# Which binder side chains suit this four-helix bundle protein?

The target is a four-helix bundle protein from the Bacteroidota/Chlorobiota group; the sequence may be one domain of it.

Target sequence: MDDRFYTYSFEKLEVWQAARNFKKTIYQITRSFPKEEIFGLTSQIRRSVGSITSNLAEGSGRASDKERAHFTNIAYSSGLETIDHLITAFDLKYVSDEMYVELRIKLDEILNKLNSLYKYQIGRDENLKNLDK

Starting 82-residue minibinder: DDDHDNNLIDALLARMAADGATYEERAATLERVRDILRSHLDALESDGDGSSSPANKRRARRLRRMLARSEEIMEQLEAEHQ

All structures and binding outcomes here are computed, not measured, and may be wrong.

## Helices 1 and 2 against Phe90 to Glu102

Trial 1 combined L12Y, R32E and I36L in the starting design, the first baseline. On the binder's helix 1, Leu12 lay against the target's Phe90, Asp97 and Val101. On helix 2, the binder's Arg32 touched and salt-bridged the target's Glu98, while Ile36 rested on the target's Glu98 and Glu102. With all three mutations tried, binding to the target dropped sharply, per the model, so the baseline stayed as it was. The model found no dependable docked arrangement, leaving no new contacts to compare. One plausible contributor is R32E, which would put a negative charge near the target's Glu98 in place of a positive one.

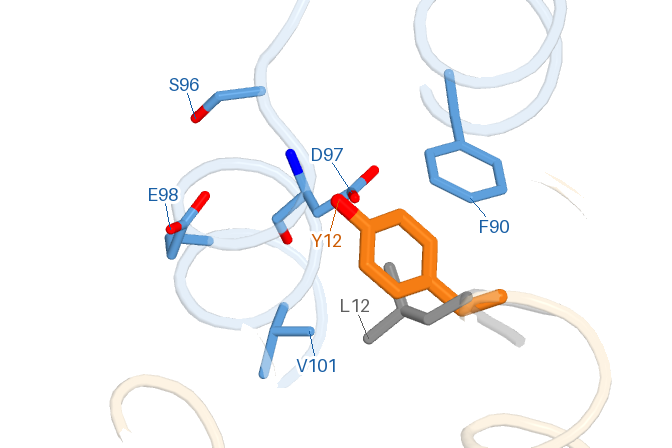
Close-up of L12Y laid onto the earlier design's pose, with the old side chain gray, the new one orange and the target's Phe90, Ser96, Asp97, Glu98 and Val101 blue. In every panel, a dashed line is a polar contact in that particular model; the discussion ignores those that don't recur across predictions.

Trial 2 combined R15E, R32M and R59V. The binder's Arg15, on helix 1, touched the target's Phe90 and Lys93, salt-bridged Asp97, and hydrogen-bonded through its side chain to the backbone of Phe90. Arg32 had its salt bridge to the target's Glu98, and Arg59, on helix 4, lay against the target's Glu109. The triple variant was predicted to bind the target far worse, and the baseline was kept. Again, no trustworthy placement emerged. All three mutations removed positive charge from a binder surface facing acidic target residues, which probably hurt, though their shares can't be separated.

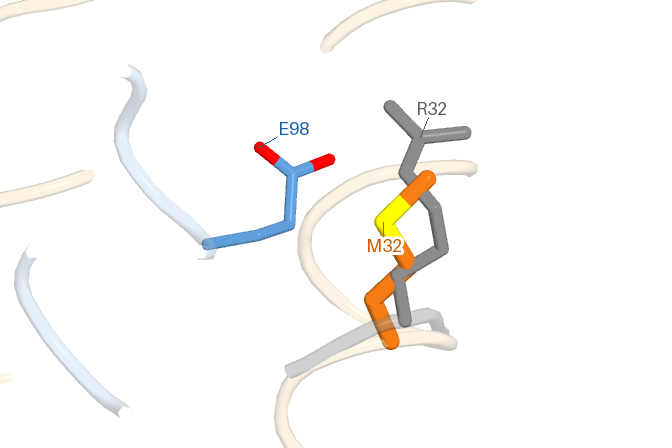
Close-up of R32M laid onto the earlier design's pose, with the target's Glu98.

Trial 3 combined A11T, R15F and R32K. The binder's Ala11 made only marginal contact with the target's Phe90. Arg15 still had its contacts with the target's Phe90, Lys93 and Asp97, and Arg32 its pairing with Glu98. With these mutations made, binding to the target was predicted to be far poorer, so none was carried forward. The modelled complex was too uncertain to read contacts from. R32K kept the positive charge but R15F did not, so the lost charge opposite the target's Asp97 is a reasonable suspect, not a proven one.

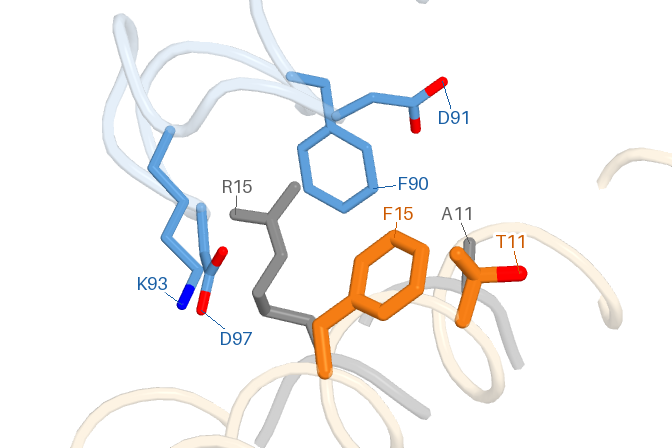
Close-up of R15F and A11T laid onto the earlier design's pose, with the target's Phe90, Asp91, Lys93 and Asp97.

## The helix 1 core and the helix 4 edge

Trial 4 paired L12V with R59Q. The binder's Leu12 touched the target's Phe90, Asp97 and Val101; Arg59 touched the target's Glu109. After the two mutations, the binder was predicted to bind far tighter, and both entered the baseline. Val12 kept only the contact with the target's Asp97. Gln59 stayed against Glu109 and added side-chain hydrogen bonds to the target's Asn112 and to the backbone of Ile105. The binder's Arg15 also gained a side-chain hydrogen bond to the backbone of the target's Val95. The added polar contacts probably helped, but the trial did not separate L12V from R59Q.

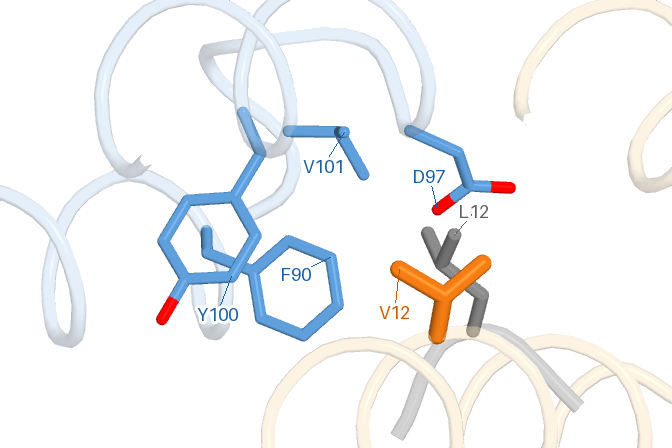
Close-up of L12V with the target's Phe90, Asp97, Tyr100 and Val101.

Trial 5 combined T29S, R32F and A55V. On the binder's helix 2, Thr29 touched the target's Asp97 and Arg32 held its salt bridge to Glu98. On helix 4, the binder's Ala55 sat against the target's Asn112 and Lys113. The predicted outcome for engagement of the target was a large loss, and the baseline was unchanged. Ser29 made only slight contact with the target's Asp97 and Glu98. Phe32 still touched Glu98 but could not salt-bridge it, and Val55 only grazed the target's Asn112, Lys113 and Ser116. Losing the charge pair at position 32 is a likely part of the cause.

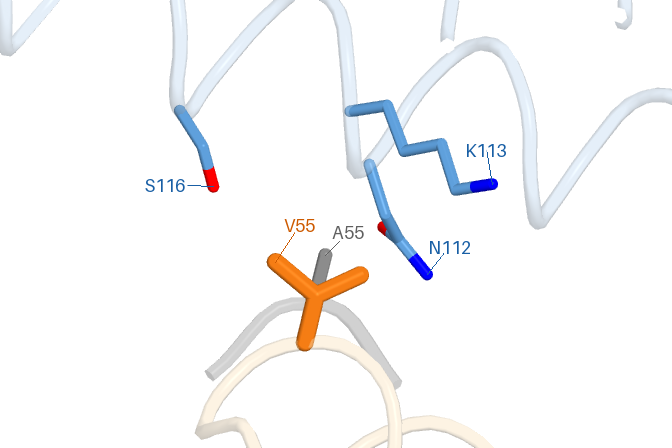
Close-up of A55V with the target's Asn112, Lys113 and Ser116.

## From Lys93 across to Asn112

Trial 6 combined L8I, A17V and D19E, all on the binder's helix 1. Leu8 touched the target's Tyr100, Val101 and Arg104. Ala17 had no steady target contact, and Asp19 salt-bridged the target's Lys93. Versus the baseline, the triple mutant was predicted to bind better, and all three changes were carried forward. Ile8 kept the target's Val101 and Arg104 but not Tyr100, Val17 still reached nothing, and Glu19 added contact with Lys93 while keeping the salt bridge. The binder's Gln59 also gained contact with the target's Asp108. These shifts are mixed and don't clearly explain the gain.

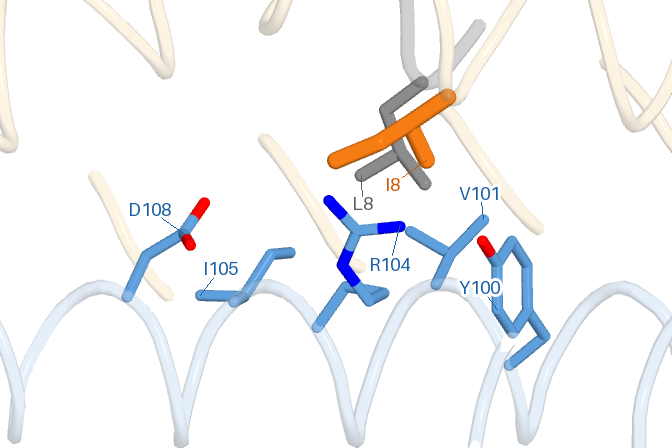
Close-up of L8I with the target's Tyr100, Val101, Arg104, Ile105 and Asp108.

Trial 7 paired R61A with R62L on the binder's helix 4. Arg61 had no steady target contact; Arg62 hydrogen-bonded to the target's Asn112. With both tried, binding to the target held steady, per the model, and the baseline was retained. Ala61 touched nothing, and Leu62 lay against the target's Asp108. The binder's Arg58 exchanged its packing against Asn112 for side-chain hydrogen bonds to that residue's backbone and to Ser116. Gln59 lost Asp108 but gained a side-chain hydrogen bond to the backbone of Glu109. The new hydrogen bonds may have offset the one lost at position 62.

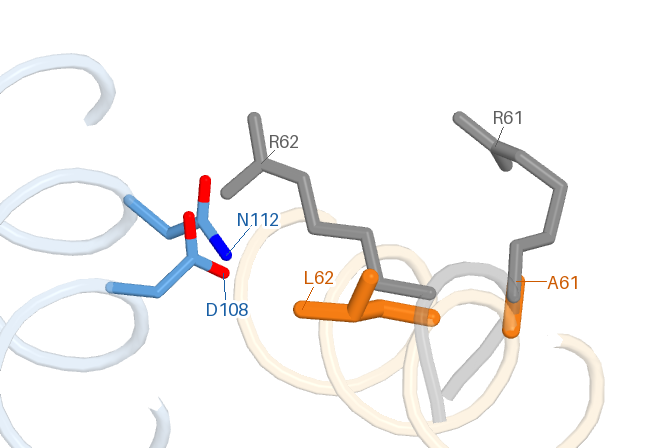
Close-up of R62L and R61A with the target's Asp108 and Asn112.

Trial 8 combined A21K, L37I and R62L. The binder's Ala21, in a loop, had no steady target contact. Leu37, on helix 2, touched the target's Ile105, and Arg62 hydrogen-bonded to Asn112. The variant was predicted to bind the target better, and its three mutations joined the baseline. Lys21 formed a salt bridge with the target's Asp97. Ile37 had only light contact with the target's Val101 and Ile105, and Leu62 had none. Elsewhere, the binder's Gln59 gained a side-chain hydrogen bond to the backbone of Glu109, and Met66 reached Ile105. The new opposite-charge pair at Lys21 is a plausible source of the gain, though it was not tested alone.

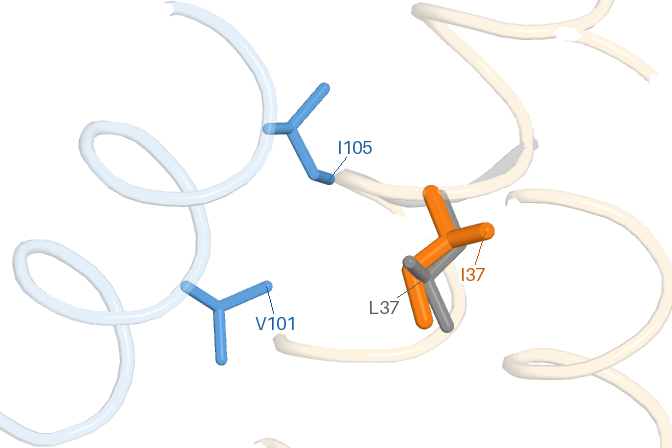
Close-up of L37I with the target's Val101 and Ile105.

## Arg15, His40 and their neighbors

Trial 9 paired R15Q with H40K. In this baseline, the binder's Arg15 touched the target's Phe90, salt-bridged Asp97, and hydrogen-bonded through its side chain to the backbones of Phe90 and Val95. His40, on helix 2, hydrogen-bonded to the target's Glu102 and also touched Ile105 and Lys106. With both mutations made, binding to the target was predicted to be far poorer, so the baseline stood. Gln15 kept the hydrogen bond to the Phe90 backbone and touched Phe90 and Lys93, but lost the salt bridge. Lys40 touched Ile105 and sat near the target's Lys106, a like charge. The binder's Ile8 also lost Tyr100. Poorer charge matching probably contributed, with the two mutations' shares unresolved.

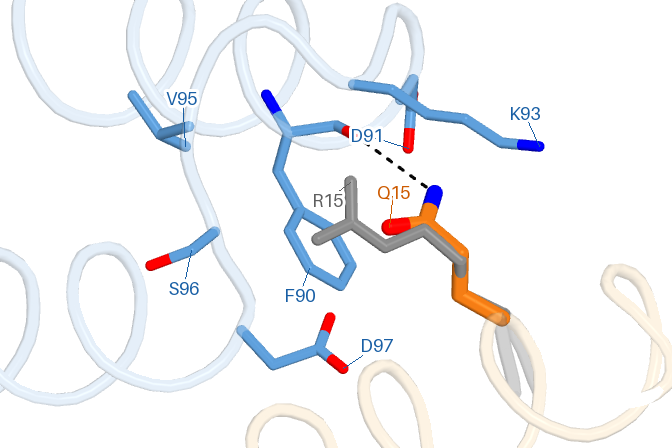
Close-up of R15Q with the target's Phe90, Asp91, Lys93, Val95, Ser96 and Asp97.

Trial 10 combined V12A, E19D and R58S. The binder's Val12 touched the target's Phe90 and Asp97, Glu19 touched and salt-bridged Lys93, and Arg58 lay against Asn112. After these mutations, the binder was predicted to bind more loosely, and the baseline did not change. Ala12 kept the target's Asp97 but lost Phe90. Asp19 kept the salt bridge without the extra packing, and Ser58 had only faint contact with Asn112. The binder's Val33 gained contact with Glu98. Smaller side chains filling less of the interface may explain the loss.

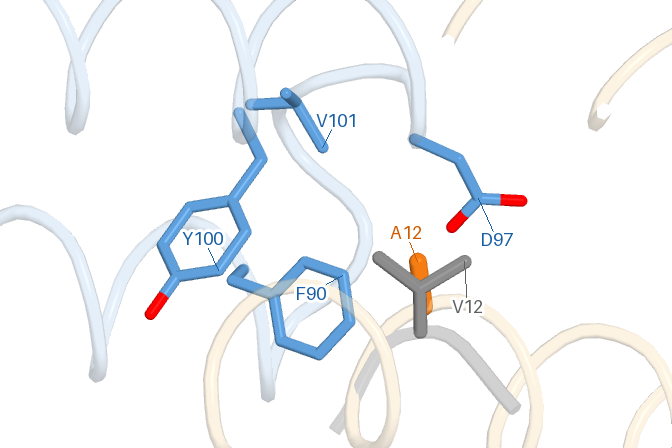
Close-up of V12A with the target's Phe90, Asp97, Tyr100 and Val101.

Trial 11 combined I8V, R32Y and A55T. The binder's Ile8 touched the target's Tyr100, Val101 and Arg104; Arg32 was paired with Glu98; Ala55 sat against Asn112 and Lys113. The predicted outcome for engagement of the target was a loss, and the mutations were dropped. Val8 kept all three contacts, and Thr55 kept both of its own while adding a hydrogen bond to the target's Ser116. Tyr32 touched Glu98 without a salt bridge, and Gln59 lost its hydrogen bond to the Glu109 backbone. The missing positive charge at position 32 is the likelier weakness.

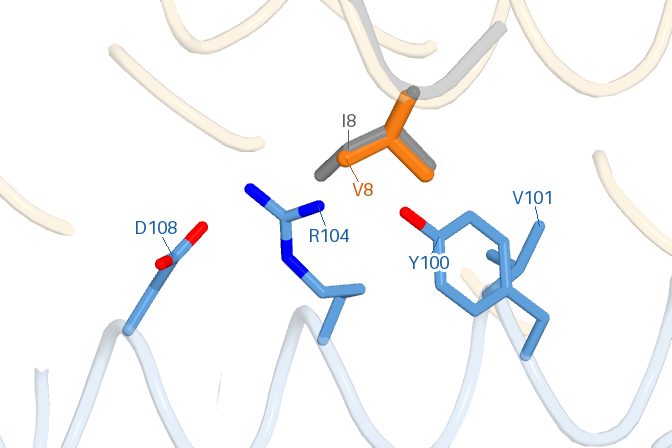
Close-up of I8V with the target's Tyr100, Val101, Arg104 and Asp108.

## Lys93, Ile105 and the outer positions

Trial 12 combined E19D, R26Q and D47L. The binder's Glu19 touched and salt-bridged the target's Lys93; Arg26, on helix 2, and Asp47, in a loop, had no steady target contact. Versus the baseline, the variant was predicted to bind equally well, and the baseline was left alone. Asp19 retained the salt bridge but not the packing, while Gln26 and Leu47 remained out of contact. Keeping the negative charge opposite Lys93 probably mattered more than the side chain's length.

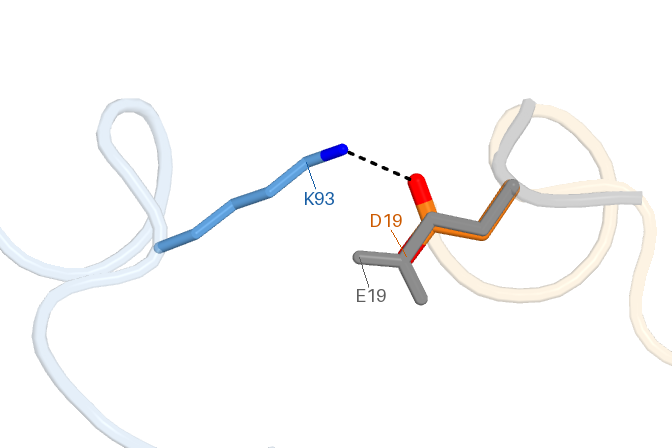
Close-up of E19D with the target's Lys93.

Trial 13 combined R15G, L63Q and M66I. The binder's Arg15 held its salt bridge to the target's Asp97 and its hydrogen bonds to the Phe90 and Val95 backbones; Leu63 and Met66, on helix 4, both touched Ile105. With all three tried, binding to the target dropped sharply, per the model, and the baseline was kept. Gly15 only brushed the target's Lys93, Gln63 exchanged Ile105 for a hydrogen bond to Glu109, and Ile66 reached nothing. The binder's Val33 gained Glu98 and Ile37 packed more firmly on Ile105, but Ile8 lost Tyr100. Glycine has no side chain to replace arginine's charge, a probable part of the loss.

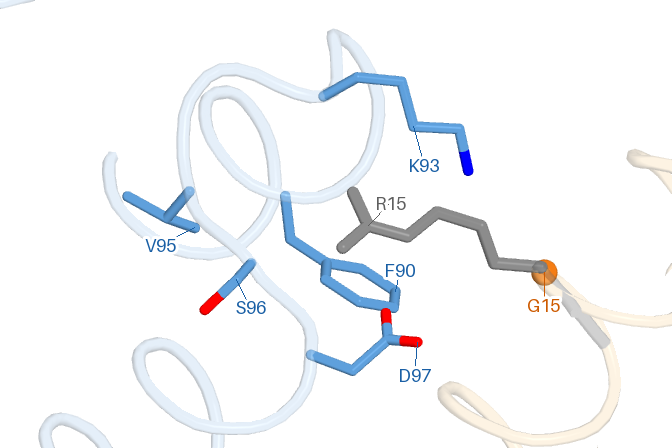
Close-up of R15G with the target's Phe90, Lys93, Val95, Ser96 and Asp97.

Trial 14 paired S52E, on the binder's helix 3, with R58S. Ser52 had no steady target contact, and Arg58 lay against the target's Asn112. The variant was predicted to bind the target about as well, so the baseline remained. Glu52 was still out of contact, and Ser58 met Asn112 only weakly. Arg58's packing therefore seems to have contributed little.

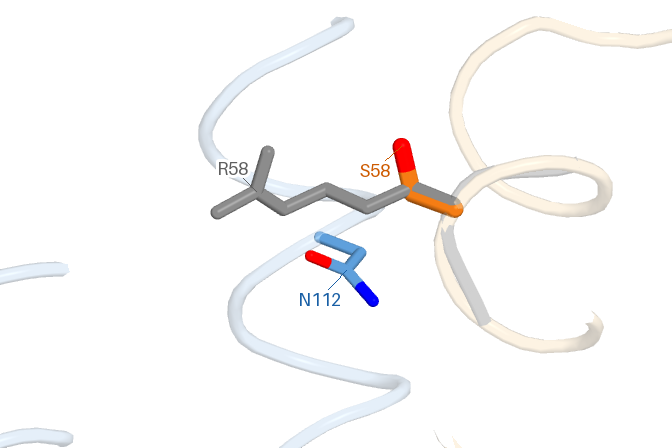
Close-up of R58S with the target's Asn112.

## Gln59 and the far end of helix 1

Trial 15 combined A11W, I37N and Q59N. The binder's Ala11 was at the fringe of the target's Phe90, and Ile37 had light contact with Val101 and Ile105. Gln59 touched Glu109 and hydrogen-bonded through its side chain to Asn112 and to the backbones of Ile105 and Glu109. With these mutations made, binding to the target was predicted to be far poorer, and the baseline was unchanged. No reliable complex came out of the modelling, so the contacts can't say why. Tryptophan's bulk at position 11 is one possible problem among the three.

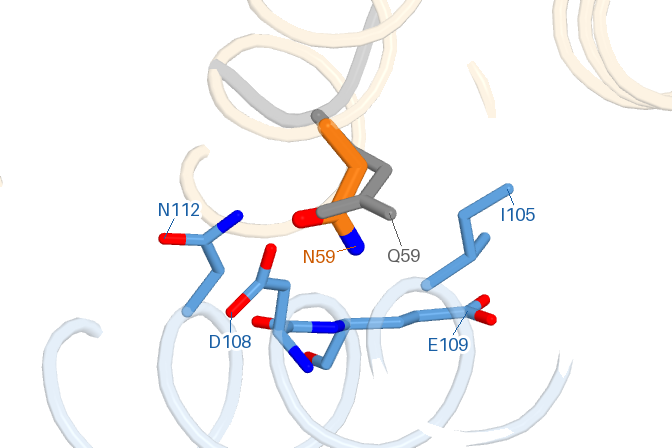
Close-up of Q59N laid onto the earlier design's pose, with the target's Ile105, Asp108, Glu109 and Asn112.

Trial 16 paired N6D, on the binder's helix 1, with D49P, on helix 3. Neither Asn6 nor Asp49 had a steady target contact. After both mutations, the binder was predicted to bind as before, and the baseline was kept. Asp6 and Pro49 also stayed clear of the target, which fits the lack of change.

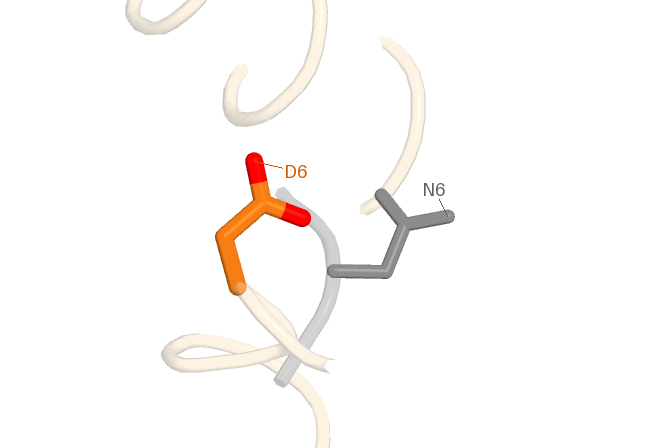
Close-up of N6D, with the old binder laid onto the new pose and no target residue close enough to be drawn.

The best design overall was therefore the baseline set in trial 8, carrying L8I, L12V, A17V, D19E, A21K, L37I, R59Q and R62L. It was predicted to bind far better than the starting design.

Best design: DDDHDNNIIDAVLARMVAEGKTYEERAATLERVRDIIRSHLDALESDGDGSSSPANKRQARLLRRMLARSEEIMEQLEAEHQ

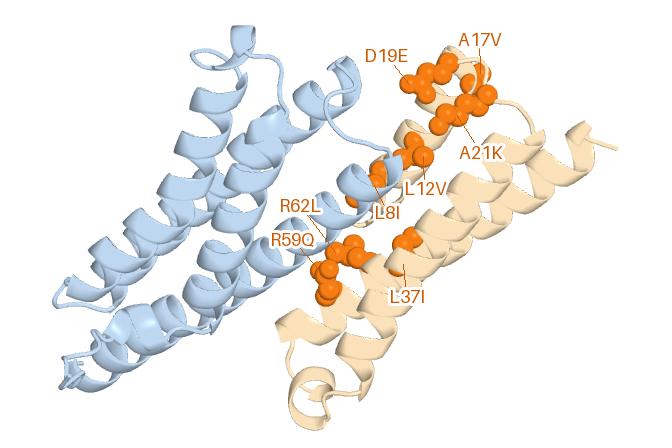
The whole final complex, with the target pale blue, the binder pale orange and the side chains that differ from the start as orange spheres.

## What this target wants from a binder

The predictions favor matching the target's charges first. Keep arginine at binder positions 15 and 32, facing the target's Asp97 and Glu98. Every trial that replaced either one lost ground, whether the newcomer was acidic, aromatic or otherwise, though always alongside other mutations. Even lysine at 32 appeared only in a losing trial, together with R15F. Lysine at 21 is a promising second partner for Asp97. At 19, an acid suits the target's Lys93, and aspartate and glutamate look nearly interchangeable.

Between those charges, the predictions favor modest hydrophobic side chains: valine at 12, and isoleucine at 8 against Tyr100, Val101 and Arg104. Tyrosine and alanine at 12 both appeared in losing trials. Leu63 and Met66 are sensible to keep against the target's Ile105, since their replacements came in a losing trial, but R15G was there too.

On helix 4, glutamine at 59 suits the polar stretch around the target's Glu109 and Asn112; valine and asparagine there came only with large predicted losses. Small Ala55 is the safer choice beside Asn112 and Lys113, and His40 is worth keeping near Glu102 and Lys106, where lysine risks repulsion. Position 58 looks tolerant of serine. Avoid spending charge or bulk against the local pattern, and expect little from positions that never reach the target.